# Antibody Fv edits against a DUF2312 domain-containing protein

Target, a DUF2312 domain-containing protein from Hyphomicrobiales (residues unprefixed): MDKTTLLTLFTEARRRAEAGDLDIMAQYEIIRELEKQGLPSEKARAILARLIEAQDIDLAEMERLLDVMDQG

Starting Fv (heavy chain H:, light chain L:, each numbered sequentially): VH: EVQLQESGPSLVKPSQTLSLTCSVTGVSITGHINNWIRKFPGNKFEYMGYIVLGRSTNYNPSLKSRISFTRDTSKNQFYLKLNSVTTEDTATYYCAIGPLTIWGAGTTVTVSS VL: DVVMTQSPVSLPVSLGDQASISCRSSQSLLDSDGDNYLHWFLQKPGQSPKLLIYKASIRLSGVPDRFSGSGSGTDFTFKISRVEAEDLGVYFCFQTVQRYYTFGGGTKLEIK

Predicted starting complex, target first:
Amino acid sequence: MDKTTLLTLFTEARRRAEAGDLDIMAQYEIIRELEKQGLPSEKARAILARLIEAQDIDLAEMERLLDVMDQG
Amino acid sequence: EVQLQESGPSLVKPSQTLSLTCSVTGVSITGHINNWIRKFPGNKFEYMGYIVLGRSTNYNPSLKSRISFTRDTSKNQFYLKLNSVTTEDTATYYCAIGPLTIWGAGTTVTVSS
Amino acid sequence: DVVMTQSPVSLPVSLGDQASISCRSSQSLLDSDGDNYLHWFLQKPGQSPKLLIYKASIRLSGVPDRFSGSGSGTDFTFKISRVEAEDLGVYFCFQTVQRYYTFGGGTKLEIK
Repeated sequence: MDKTTLLTLFTEARRRAEAGDLDIMAQYEIIRELEKQGLPSEKARAILARLIEAQDIDLAEMERLLDVMDQG
Repeated sequence: EVQLQESGPSLVKPSQTLSLTCSVTGVSITGHINNWIRKFPGNKFEYMGYIVLGRSTNYNPSLKSRISFTRDTSKNQFYLKLNSVTTEDTATYYCAIGPLTIWGAGTTVTVSS
Repeated sequence: DVVMTQSPVSLPVSLGDQASISCRSSQSLLDSDGDNYLHWFLQKPGQSPKLLIYKASIRLSGVPDRFSGSGSGTDFTFKISRVEAEDLGVYFCFQTVQRYYTFGGGTKLEIK
């Protein structure tokens, strides 16, 4: 795989991980507000779990691509 | 809520290794990019790099020969080591997660004889 | 490296004024996905930096609507429609179009 393709794939994974980071932080805020008001939060926490699973995939792809790119 | 706190020595002698800890509460570090940034006098920020997952790191090329990041997910902490420091490494050091979404308050490190 | 230049360095205002801050980059921050990877944060004295605007124009949750960002490519603007006392501090732009992020030099917002 050439260096331009590796950089493109890495950038795409980084974009998804950055977006996932923001989504997770926003979901924590939703949960915090629900729990502060004594409202049920189970559905919001299920959404958080799915966001974390997606994030783990994207971070793993970033890791894999960083390793390949930095081997030269 | 989500909080990051830097800890470590405030004074380090030249040629020594600077070791810093970022302690994170309110969120797991494993779901985020874990970053180090420093701020020099005069409001000049320098991105030092990040670690993802266990060992994969993205270091600023200017620091690559002297810097290493590690983490301990069981303590929800990530770490910076900067070897062979000089007075030019005097700065306030920050940790952050994500695309610099949440930062710690910073810890000031002075490198002096 | 992508050089980020902010102006002005210092911006004295009266409460209730509009404030406008410029950030320029030496390279385009527009990515192939159509988004500009230019962001804004505030550091108040003695406090942690706080991200305000992501991808040129997206306000983060909890950021008042008096804060806005605009621009594309190499020229970006951050605005506060009506400055409040709590807005004092130093505003920075930074870019994540490259894997090695770079920062503007800051704009100090201060009450005259």

Every structure and outcome here comes from computational prediction, with nothing measured in a laboratory.

## The heavy-chain loops

H:T30W scores level with the starting design, which remains the reference. The threonine only grazes target residues D56 and L59, whereas the tryptophan donates a hydrogen bond to D56. That bond brings no evident gain.

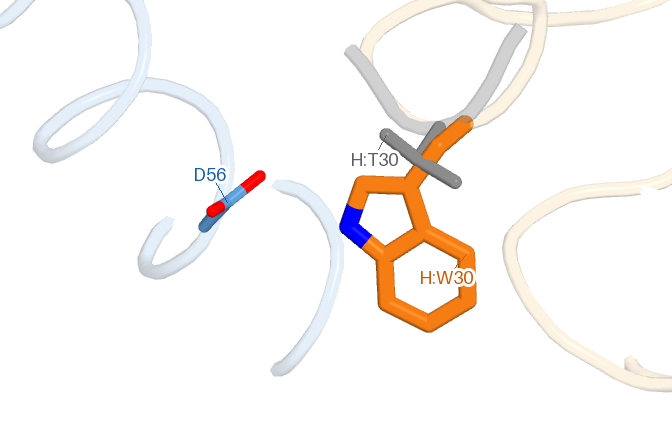
H:T30W beside D56, with the old side chain gray, the new one orange and target residues blue. These views use one predicted model apiece and draw its polar contacts as dashes; the text follows the consensus of the predictions, so the two can differ.

H:G98E comes out far behind in the prediction. The glycine in CDR-H3 lies at the edge of contact with D21, and the mutant cannot be placed on the target with confidence. Crowding and repulsion between the two carboxylates are plausible causes.

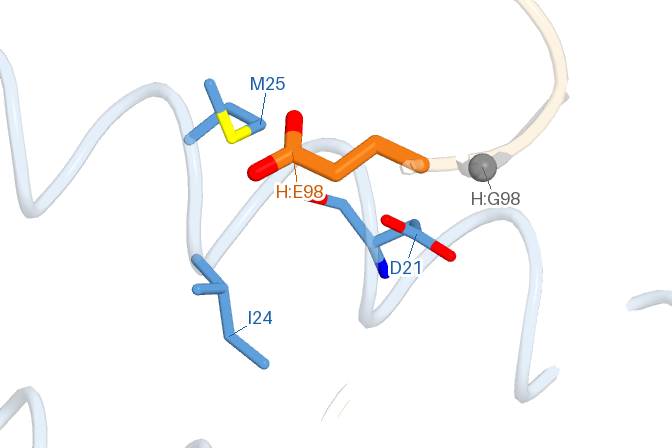
H:G98E, laid onto the reference pose, with D21, I24 and M25.

H:N58D is a better predicted binder and becomes the reference. Both side chains rest against L66. Elsewhere, H:T101 gains a hydrogen bond to D21 and contact with M25, while L:R99 loses its salt bridge to D70. The local contacts do not explain the improvement.

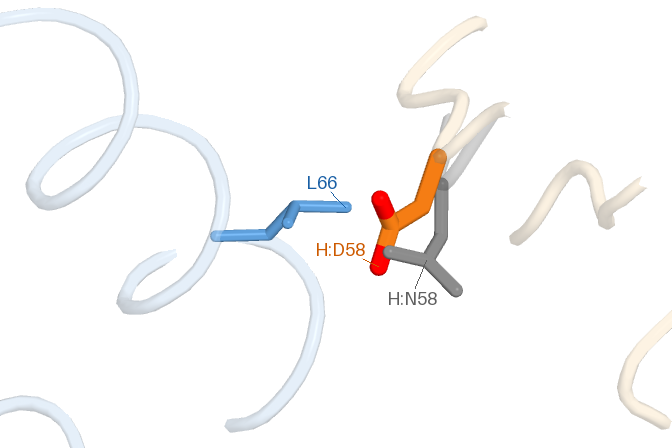
H:N58D beside L66.

H:G31H scores above the reference and is carried forward. The backbone hydrogen bond to Q55 persists, and the imidazole adds packing against I52 and a hydrogen bond to D56. A polar side chain in this part of CDR-H1 appears to use surface that glycine leaves uncovered.

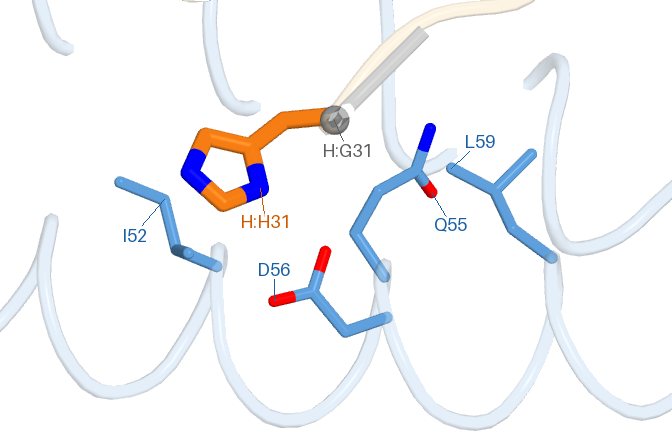
H:G31H with I52, Q55, D56 and L59.

The mutant combining H:G98L, H:P99I and H:I102K comes out behind in the prediction. The leucine reaches D21 and M25, but the isoleucine lacks the proline's contacts with E18, D21 and L22, and the lysine gives up packing on M25. H:H31 also loses its bond to Q55. Reshaping CDR-H3 probably costs more than it adds, although no one edit can be blamed.

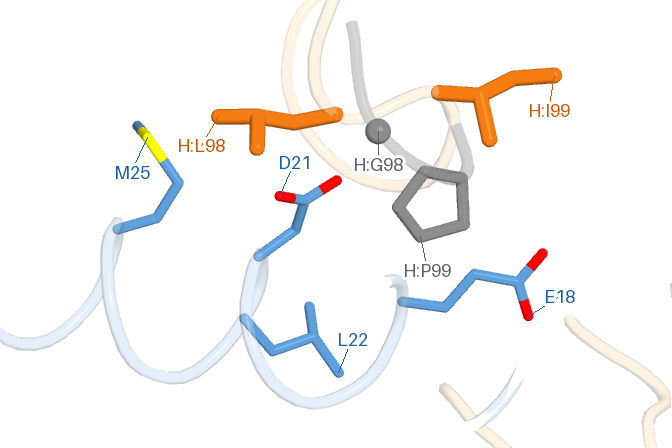
H:G98L and H:P99I with E18, D21, L22 and M25.

Together, H:V27R, H:S56E and L:R99F give a poorer predicted binder. The new arginine lies against Y28, as the valine does. The phenylalanine trades a backbone hydrogen bond to R14 for packing on F10. H:S56 hydrogen-bonds to E63 and D67, whereas the glutamate makes no lasting contact. Those two acids may repel it, but its effect is not isolated.

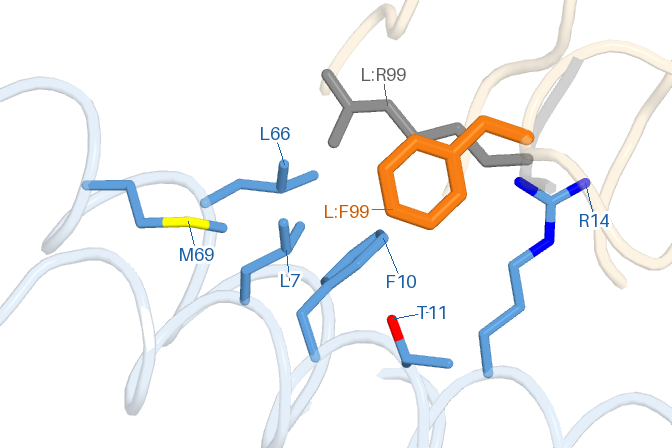
L:R99F with nearby residues including F10, R14, L66 and M69.

With H:H32F, H:L53G and H:S56G, the mutant comes out ahead in the prediction, and all three edits enter the reference. The phenylalanine gives up the histidine's hydrogen bond to D21 but packs against D21, I24 and M25, a largely nonpolar patch suited to an aromatic ring. The glycines shed the leucine's packing on L59, A60 and E63 and the serine's hydrogen bonds to E63 and D67.

Meanwhile, H:I33 gains contact with A17 and E18 and a backbone hydrogen bond to D21, as H:P99 loses its contacts. Better packing in CDR-H1 or a more flexible CDR-H2 could account for the gain, and the credit belongs to the set.

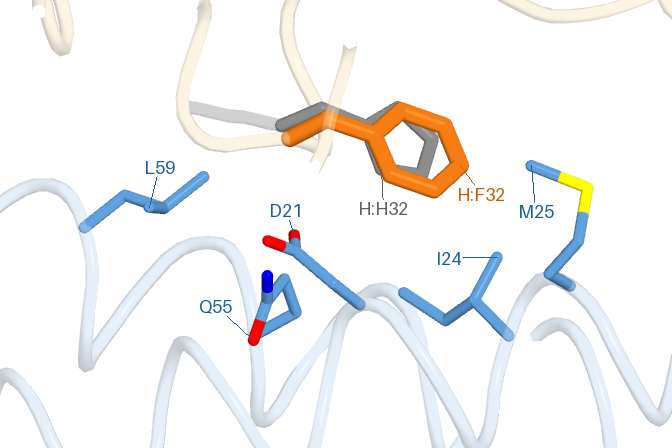
H:H32F with D21, I24, M25, Q55 and L59.

## The light chain and the CDR-H2 turn

Combining L:D33N, L:V97Y and L:Y101I leaves the prediction essentially unchanged, so the reference stands. Neither residue at L:33 engages the target steadily. The new tyrosine keeps the backbone bond to R15, adds one to R14 and packs on R15. The isoleucine forfeits a hydrogen bond to E18, and L:T96 loses its bond to R15. Gains and losses may cancel.

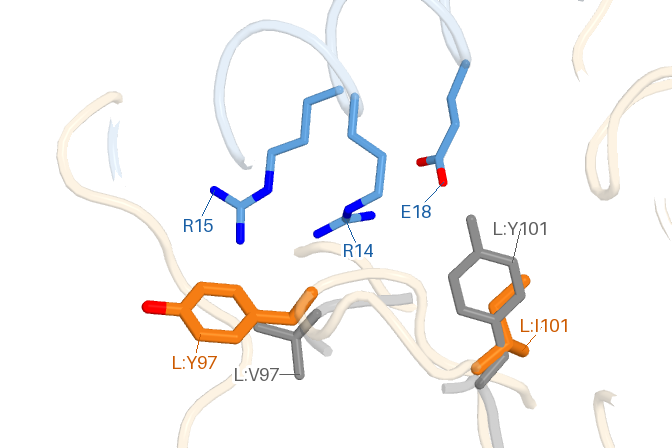
L:V97Y and L:Y101I with R14, R15 and E18.

L:Y101W scores about the same as the reference and is not retained. The tyrosine's hydrogen bond to E18 gives way to tryptophan packing against R14, and a backbone bond to R14 passes from L:T96 to L:R99. The bond to E18 seems replaceable.

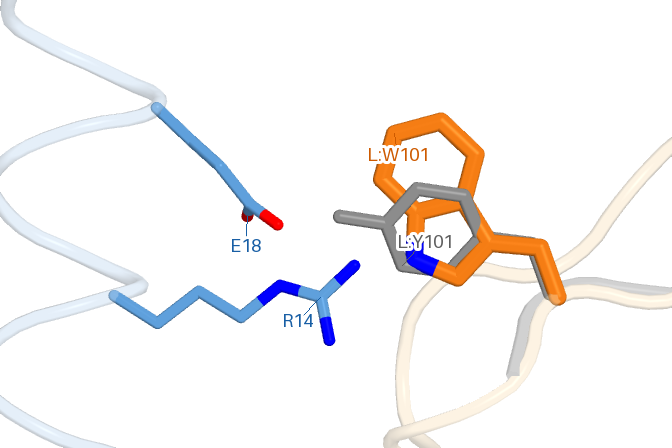
L:Y101W with R14 and E18.

L:Y54S comes out neither ahead nor behind. The framework tyrosine touches L22, while the shorter serine has no stable contact. This packing appears to contribute little, perhaps because CDR-H3 also covers L22.

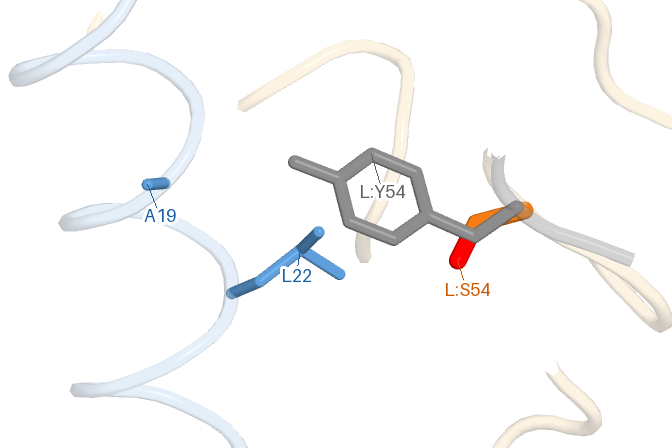
L:Y54S with A19 and L22.

For H:G54K, the prediction is again on a par with the reference. Glycine and lysine make the same backbone hydrogen bond to E63, and H:Y50 loses contact with L66. The lysine forms no salt bridge, suggesting that a positive charge gains little merely by being near this acidic stretch.

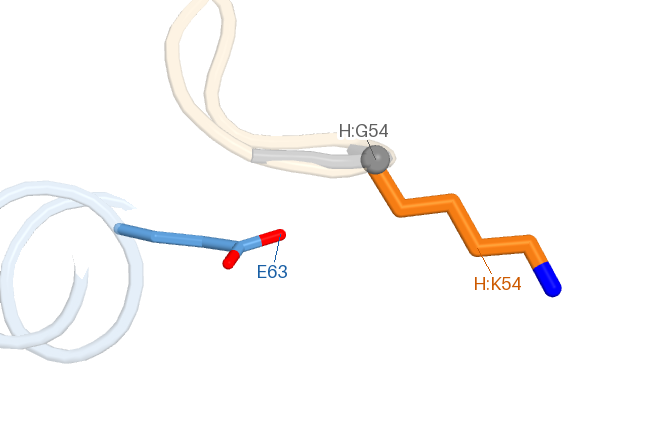
H:G54K beside E63.

L:Y37I makes no appreciable difference to predicted binding, and the reference is kept. The tyrosine lies against R15 and the isoleucine does not. L:D31 picks up packing on that arginine, which may compensate.

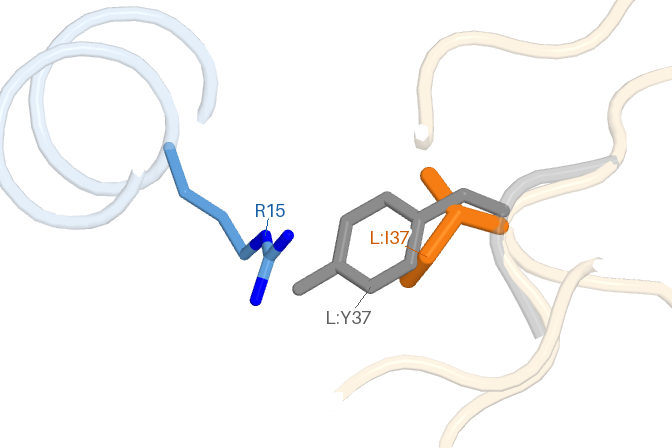
L:Y37I beside R15.

## The heavy chain around D21 and M25

The mutant carrying H:F32L, H:Y50V and L:R99Y scores below the reference. The leucine keeps D21 and I24 but loses M25. The valine abandons the tyrosine's packing on M62 and L66 and only brushes R14. At L:99, tyrosine contacts F10 and R14 just as arginine does. Reduced coverage of nonpolar surface by the two smaller heavy-chain residues is a likely cause, though their shares cannot be separated.

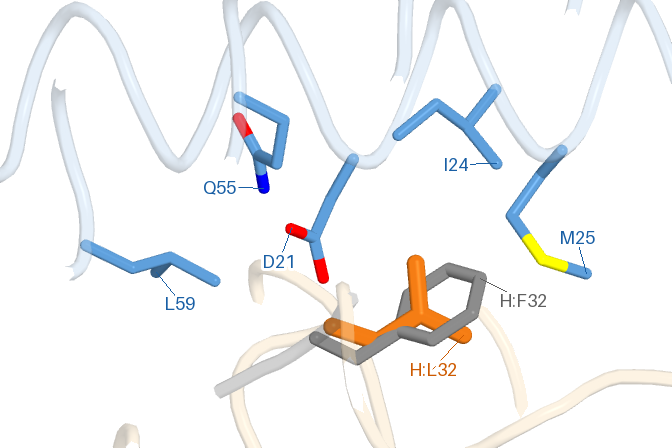
H:F32L with D21, I24, M25, Q55 and L59.

H:F32K alone is a poorer predicted binder. The lysine forms a salt bridge with D21 but loses the ring's contacts with I24 and M25. H:V2 also parts from M25, and H:H31 loses its backbone bond to Q55. Nonpolar packing here appears to be worth more than pairing with the aspartate's charge.

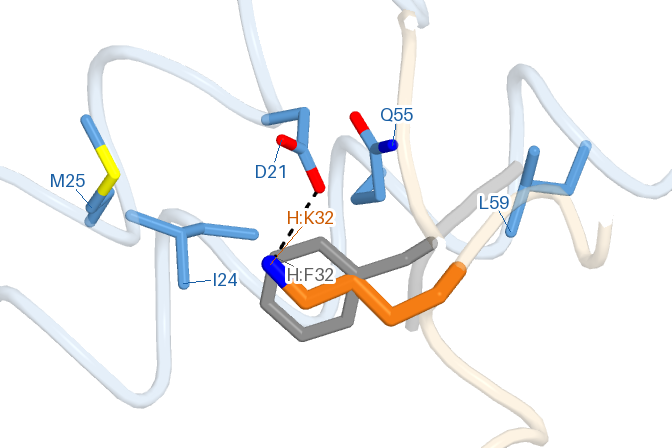
H:F32K with D21, I24, M25, Q55 and L59.

H:T101L comes out even with the reference and is not adopted. The threonine contacts D21, L22 and M25, and the leucine only the latter two. H:P99 regains E18 and L22, while H:I97 loses M25. The larger, more hydrophobic side chain seems simply to redistribute the loop's packing.

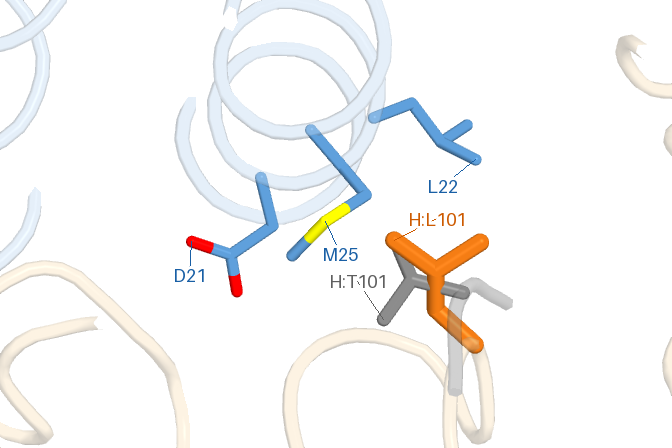
H:T101L with D21, L22 and M25.

H:H31N scores level with the reference, which keeps its histidine. Asparagine reproduces the packing on I52, the backbone bond to Q55 and the hydrogen bond to D56. The advantage over glycine therefore seems to need a polar side chain of suitable reach, with or without a ring.

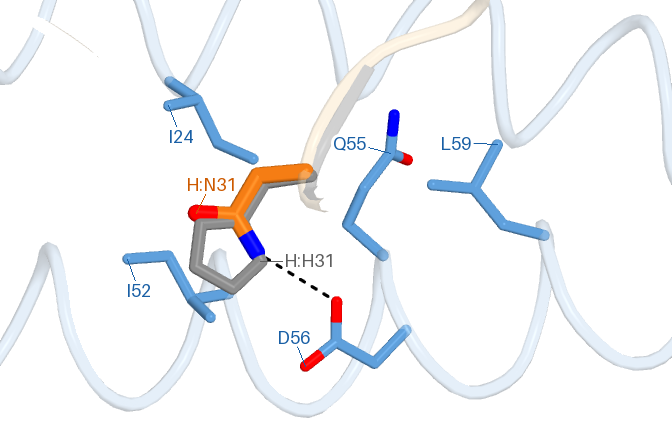
H:H31N with I24, I52, Q55, D56 and L59.

H:G54N, H:G56A and H:G98E together fall far behind in the prediction. The asparagine loses the backbone bond to E63, while the alanine packs on E63 and L66, which glycine only skims. The glutamate forms a salt bridge with R14 but presses against the like-charged E18. H:I33 loses A17, E18 and its backbone bond to D21. Since H:G98E is also very costly alone, it is probably the main cause.

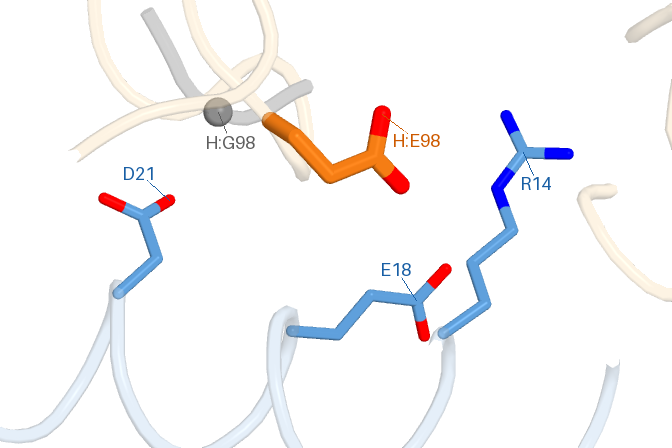
H:G98E with R14, E18 and D21.

## The whole interface

The best design carries H:G31H, H:H32F, H:L53G, H:S56G and H:N58D. It is a far better predicted binder than the start, and its interface is modelled with confidence.

Final Fv: VH: EVQLQESGPSLVKPSQTLSLTCSVTGVSITHFINNWIRKFPGNKFEYMGYIVGGRGTDYNPSLKSRISFTRDTSKNQFYLKLNSVTTEDTATYYCAIGPLTIWGAGTTVTVSS VL: DVVMTQSPVSLPVSLGDQASISCRSSQSLLDSDGDNYLHWFLQKPGQSPKLLIYKASIRLSGVPDRFSGSGSGTDFTFKISRVEAEDLGVYFCFQTVQRYYTFGGGTKLEIK

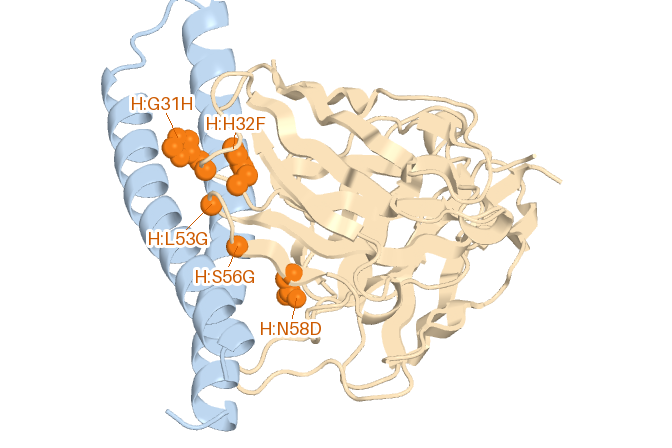
The final complex, with the target pale blue, the binder pale orange and side chains that differ from the start as orange spheres.

The predictions favor heavy-chain coverage of the target's helical surface around D21, I24 and M25. At H:32, phenylalanine is preferred to lysine, and leucine appears only in a poorer combination. Next to it, H:31 suits histidine or asparagine, which reach I52 and D56, while H:I33 packs on A17, E18 and M62 and bonds to D21 through its backbone.

Along L59, M62, E63 and L66, the favored design packs with H:Y50 and H:V52 and meets E63 with backbone hydrogen bonds. Aspartate is preferred to asparagine at H:58, for unclear reasons. Glycines at H:53 and H:56 are supported only jointly with H:F32. The light chain contacts F10, R14, R15, E18 and L22, but tolerates the single edits tried at L:37, L:54 and L:101.

Above all, the predictions argue against glutamate at H:98, close to E18 and D21, where glycine remains the best residue tried. They also disfavor giving up the packing on I24 and M25 for a salt bridge to D21.